Client: The target is a metallopeptidase family protein from an unclassified Anaerotignum: MISMEEFEILADQVANEIPSVFYNGLNGGIRLKEEERLHPLSREKAPVYILGLYIKDEFLGCRIELYYGSFAKVCRNFVKERMIKEIRDVLRHEFQHHVEIMCGNIDLILEDEKELKKIEKRRRRNM

The starting binder is a nanobody: QVQLQESGGGLVQPGGSLRLSCAASGSTISNNFVGWYRQAPGKQREPVAISFNEGLTVYAEPVKGRFTISRDNAQNKVYLQMNSLKPEDTAVYYCWLFDWDLGKQSWGQGTQVTVSS

Where do they meet?

Consultant: On a mostly helical surface. Numbering each chain sequentially, binder F33 in CDR1, F52 in CDR2 and W96 in CDR3 gather around target F22. CDR2 also covers target V99, E100 and C103, while CDR3 meets target E17, the loop residues I18 and P19, and R88, L91 and R92. All structures and effects on binding here are computed by a model, not measured.

Client: What does the binder edit G103M in CDR3 do?

Consultant: It is predicted to weaken binding greatly. The glycine grazes target E17 and R88, and with methionine the binder has no reliable placement. There may be no room for a long side chain, or the loop may need glycine's flexibility.

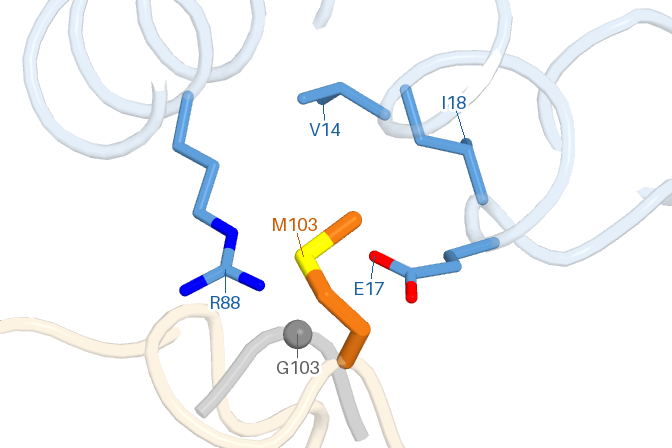
G103M near target V14, E17, I18 and R88, with the old residue gray, the new orange and the target's blue. Throughout, dashed lines are the polar contacts of just the one model drawn; the text follows the consensus of the predictions, so the two can differ.

Client: And L56N, in CDR2?

Consultant: It is predicted to be tolerated, with about no change. Leucine rests against target V99 and E100, whereas asparagine meets target C103, perhaps an even trade. The start remains the running best.

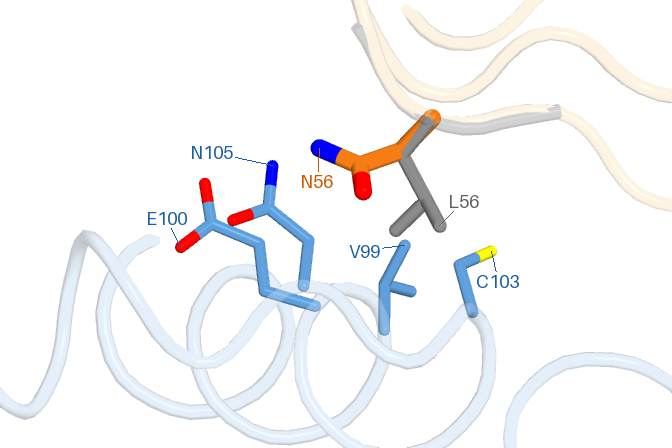
L56N near target V99, E100, C103 and N105, with the old binder overlaid on the new pose.

Client: What about D101P in CDR3?

Consultant: Predicted binding is weaker. Proline loses aspartate's backbone hydrogen bond to target R88. Binder W100 gains one to that arginine's backbone, but binder F98 leaves target E17, suggesting that proline's rigid ring distorts the loop.

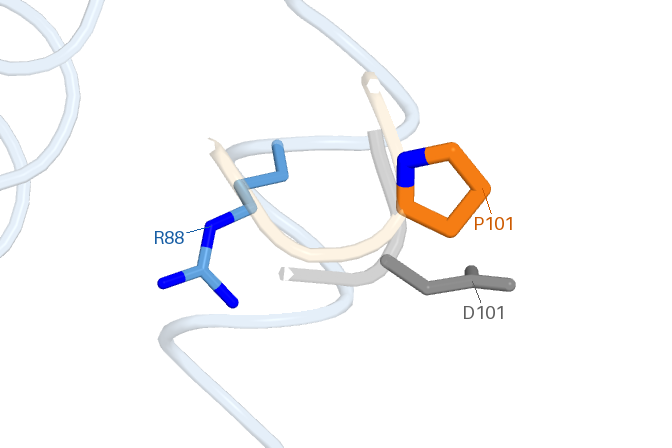
D101P beside target R88.

Client: How does the round with F98M and D101N go?

Consultant: The pair is expected to hurt. Binder F98 lies across target E17, I18 and P19, and binder D101 bonds to target R88, but the variant's placement is uncertain. Losing either the flat ring or the negative charge could matter.

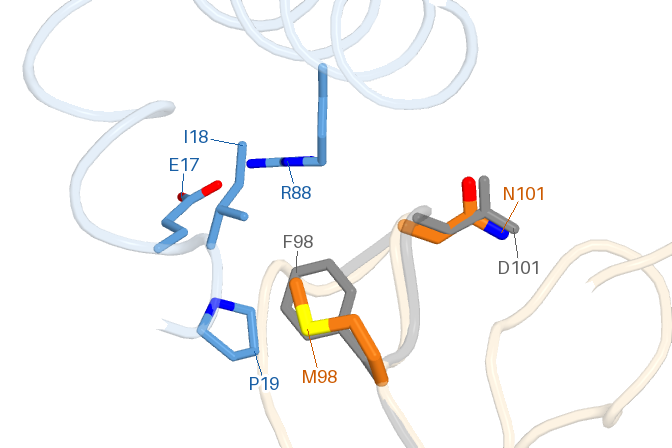
F98M and D101N on the earlier pose, near target E17, I18, P19 and R88.

Client: And F33R with F98P?

Consultant: They are predicted to be very damaging. The rings covering target F22 and the E17 to P19 stretch both go, and no convincing complex emerges. A charge against a hydrophobic patch and a constrained CDR3 backbone are both plausible causes.

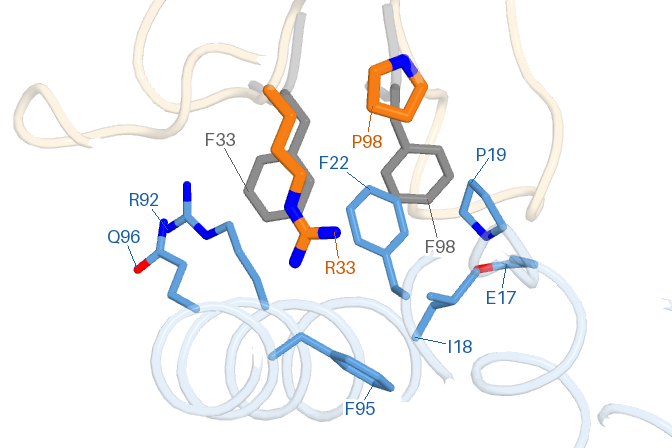
F33R and F98P on the earlier pose, near target E17, I18, P19, F22, R92, F95 and Q96.

Client: What about F98R with D101Y?

Consultant: Predicted binding is much weaker, with no dependable pose. Arginine probably suits nonpolar target I18 and P19 poorly, while tyrosine replaces an acid near target R88 with bulk. Their effects cannot be separated.

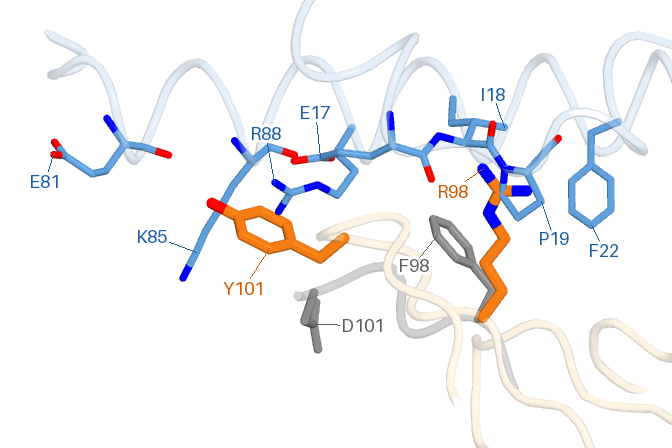
F98R and D101Y on the earlier pose, near target E17, I18, P19, F22, E81, K85 and R88.

Client: And F33I with N53M in CDR2?

Consultant: That is computed to be strongly unfavorable, so the start is still the running best. Binder F33 contacts target F22 and binder N53 brushes target Q96, but the new contacts are unresolved. Branched isoleucine may stand in poorly for a ring, though methionine could also contribute.

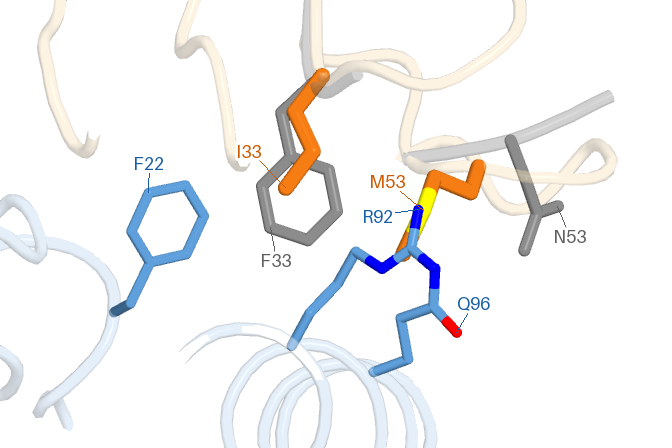
F33I and N53M on the earlier pose, near target F22, R92 and Q96.

Client: What about G55R in CDR2 with W100F in CDR3?

Consultant: Together they are predicted to strengthen binding, and both enter the running best. Arginine just reaches target I119, where glycine has no steady partner. Phenylalanine keeps tryptophan's packing against target R88 and R92 but gives up I18 and L91. The binder shifts, and target Q96 gains a backbone hydrogen bond from binder F52 and packing from binder L56. The smaller ring may permit this, though neither edit is isolated.

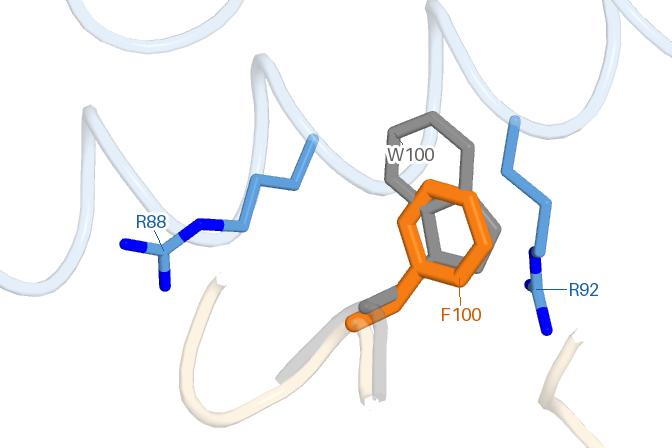
W100F near target R88 and R92, with the old binder overlaid on the new pose.

Client: From there, what do F98L and G103R do?

Consultant: They are expected to hurt badly, and the binder cannot be placed with confidence. Leucine removes the ring over target E17, I18 and P19, while arginine adds bulk and like charge near target R88. Either might be responsible.

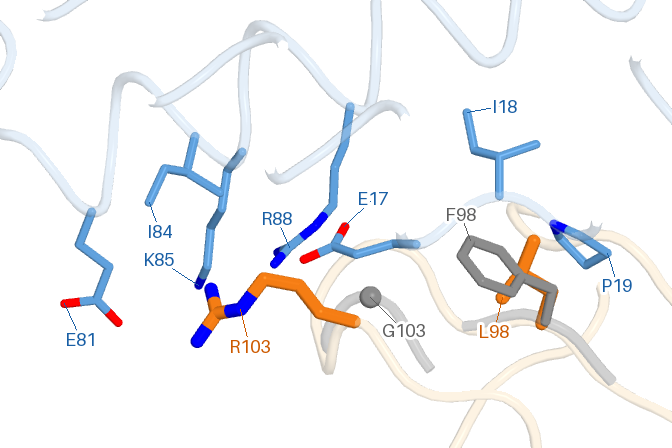
F98L and G103R on the earlier pose, near target E17, I18, P19, E81, I84, K85 and R88.

Client: And N53G with L102D in CDR3?

Consultant: Predicted binding is far weaker. Glycine drops the light touch on target Q96, and aspartate, like leucine, only skims target R88, now also E17. The binder moves, its F52 losing the bond to target Q96 and its V58 leaving target C103. The cost may lie in that displacement.

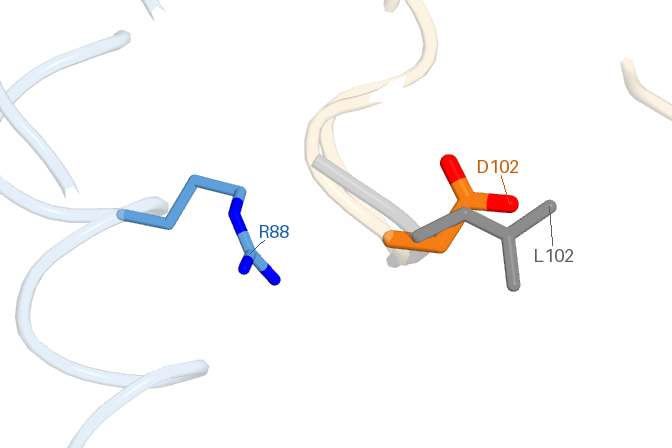
L102D beside target R88.

Client: What about R55Q with F100E?

Consultant: This round is computed to be highly unfavorable, leaving no trustworthy pose. Binder R55 only grazes target I119, so the likelier cause is losing the ring against target R88 and R92. Arginines offer flat surfaces for packing, which an opposite charge need not replace.

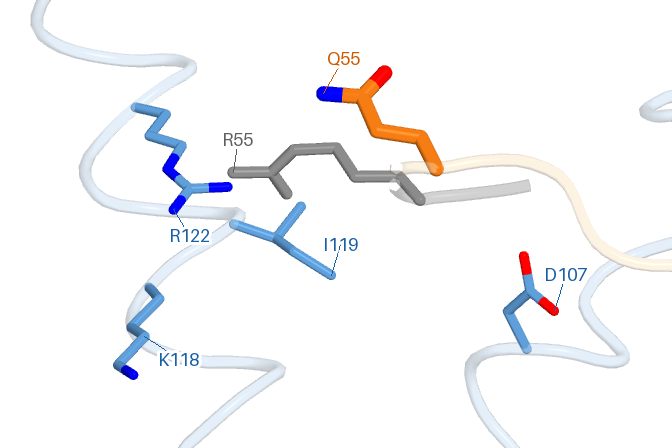
R55Q on the earlier pose, near target D107, K118, I119 and R122.

Client: And N31T in CDR1 with R55G?

Consultant: They are predicted to weaken binding. The backbone hydrogen bond from binder position 31 to target R92 fades to a light touch, and glycine loses target I119. The pose also shifts, parting binder V58 from target C103. Neither edit can be singled out.

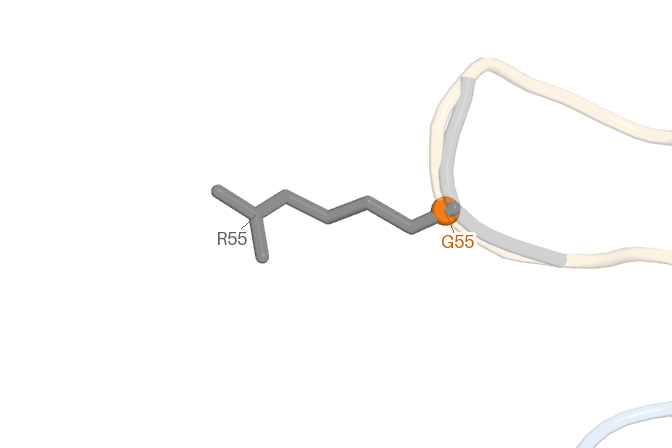
R55G with the old binder overlaid on the new pose and no target residue near enough to draw.

Client: What does L56H do?

Consultant: It is predicted to be severely damaging. Leucine now nestles against target Q96, V99 and E100, and histidine yields no settled complex. Since asparagine is tolerated in the earlier design, the ring's shape or the changed pose seems a better explanation than polarity.

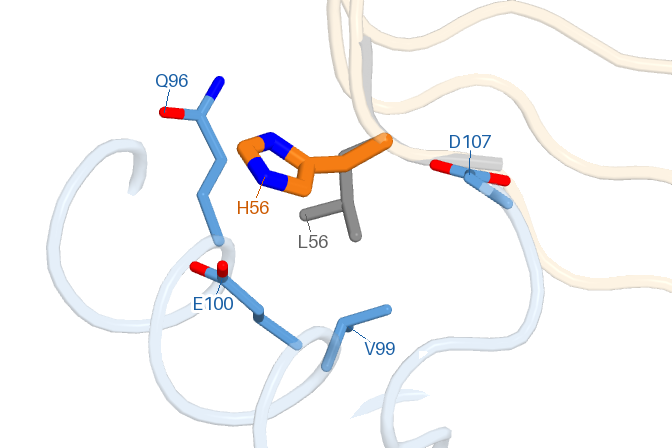
L56H on the earlier pose, near target Q96, V99, E100 and D107.

Client: How about F52L with F100Y?

Consultant: The pair is expected to hurt greatly. Binder F52 contacts target F22, Q96 and V99, and binder F100 lies against target R88 and R92. The variant has no reliable placement, so contacts cannot say why.

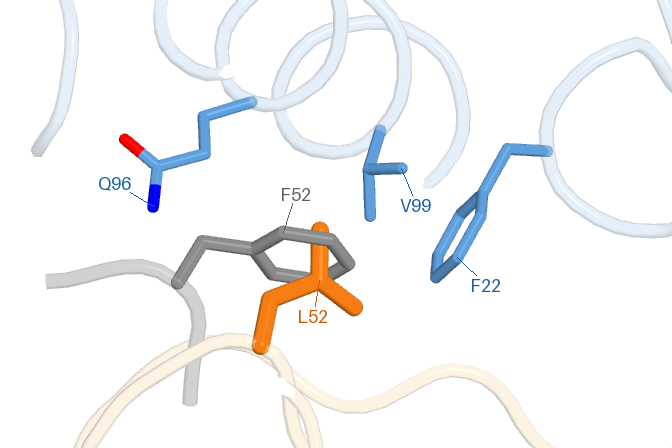
F52L near target F22, Q96 and V99.

Client: And F52L alone?

Consultant: Predicted binding is stronger, and it joins the running best. Leucine keeps the packing against target F22 and V99 and the backbone bond to Q96, and adds packing against Q96, perhaps fitting more snugly. That implicates F100Y in the previous round, where the added hydroxyl may be hard to accommodate.

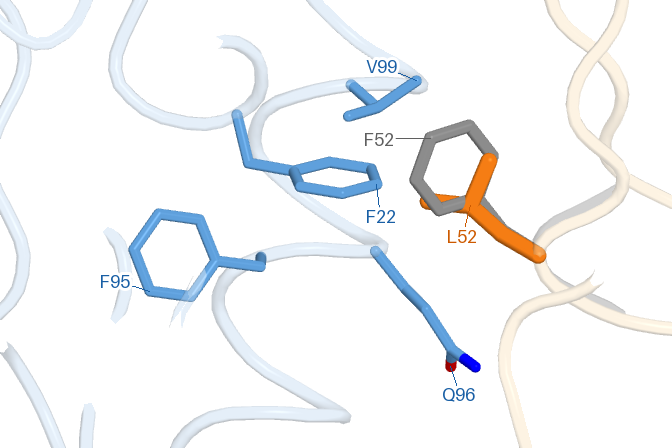
F52L near target F22, F95, Q96 and V99.

Client: What about G103R alone?

Consultant: It is predicted to weaken binding sharply. Glycine's light contact with target E17 and R88 gives way to an uncertain pose, as with methionine, suggesting a problem of space or backbone shape. This edit could explain the earlier pairing with F98L, whose own effect stays unknown.

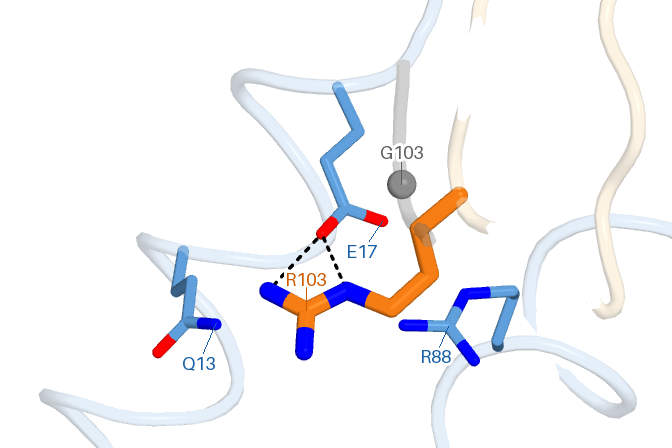
G103R near target Q13, E17 and R88.

Client: And F33W with V58A in CDR2?

Consultant: They are expected to help, and both are kept. Binder F33 by now contacts target F22, R92 and Q96. Tryptophan retains these, reaches target F95 and hydrogen bonds to Q96, while alanine, like valine, meets target C103. As the pose shifts, binder framework P47 meets target V21 and binder F100 gains a backbone bond to target R88, though binder L52 loses its bond to Q96. Tryptophan's larger ring and NH donor plausibly contribute, but the edits share the credit.

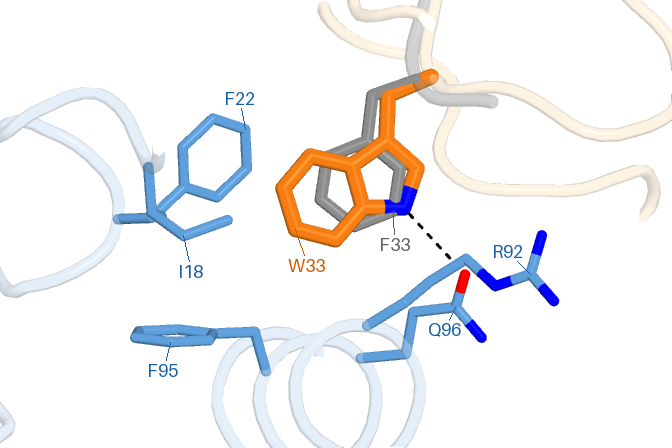
F33W near target I18, F22, R92, F95 and Q96.

Client: Which design is best overall?

Consultant: The one carrying F33W, F52L, G55R, V58A and W100F: QVQLQESGGGLVQPGGSLRLSCAASGSTISNNWVGWYRQAPGKQREPVAISLNERLTAYAEPVKGRFTISRDNAQNKVYLQMNSLKPEDTAVYYCWLFDFDLGKQSWGQGTQVTVSS

Its modelled interface is confident, and predicted binding is far stronger than at the start.

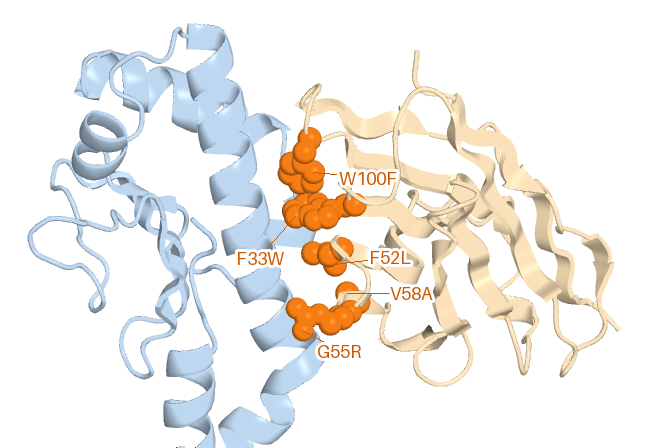
The whole final complex, target pale blue and binder pale orange, with side chains that differ from the start as orange spheres.

Client: So what does this target want from a binder?

Consultant: The predictions favor closely fitted hydrophobic side chains. They place binder tryptophan 33 against target F22, R92, F95 and Q96, binder leucines 52 and 56 against target Q96 and V99, and a small nonpolar binder residue 58 at target C103. Binder I50 and W96 also cover target F22. In CDR3 they favor phenylalanine at 98 over target E17 to P19, and at 100 against target R88 and R92, arginines also held by backbone bonds from binder 31, 100 and 101.

On the binder, they argue against long side chains at 103, proline at 101, histidine at 56 and probably tyrosine at 100. Glutamate at 100 and losing the rings at 33 or 98 also look risky, though that evidence comes only from paired edits.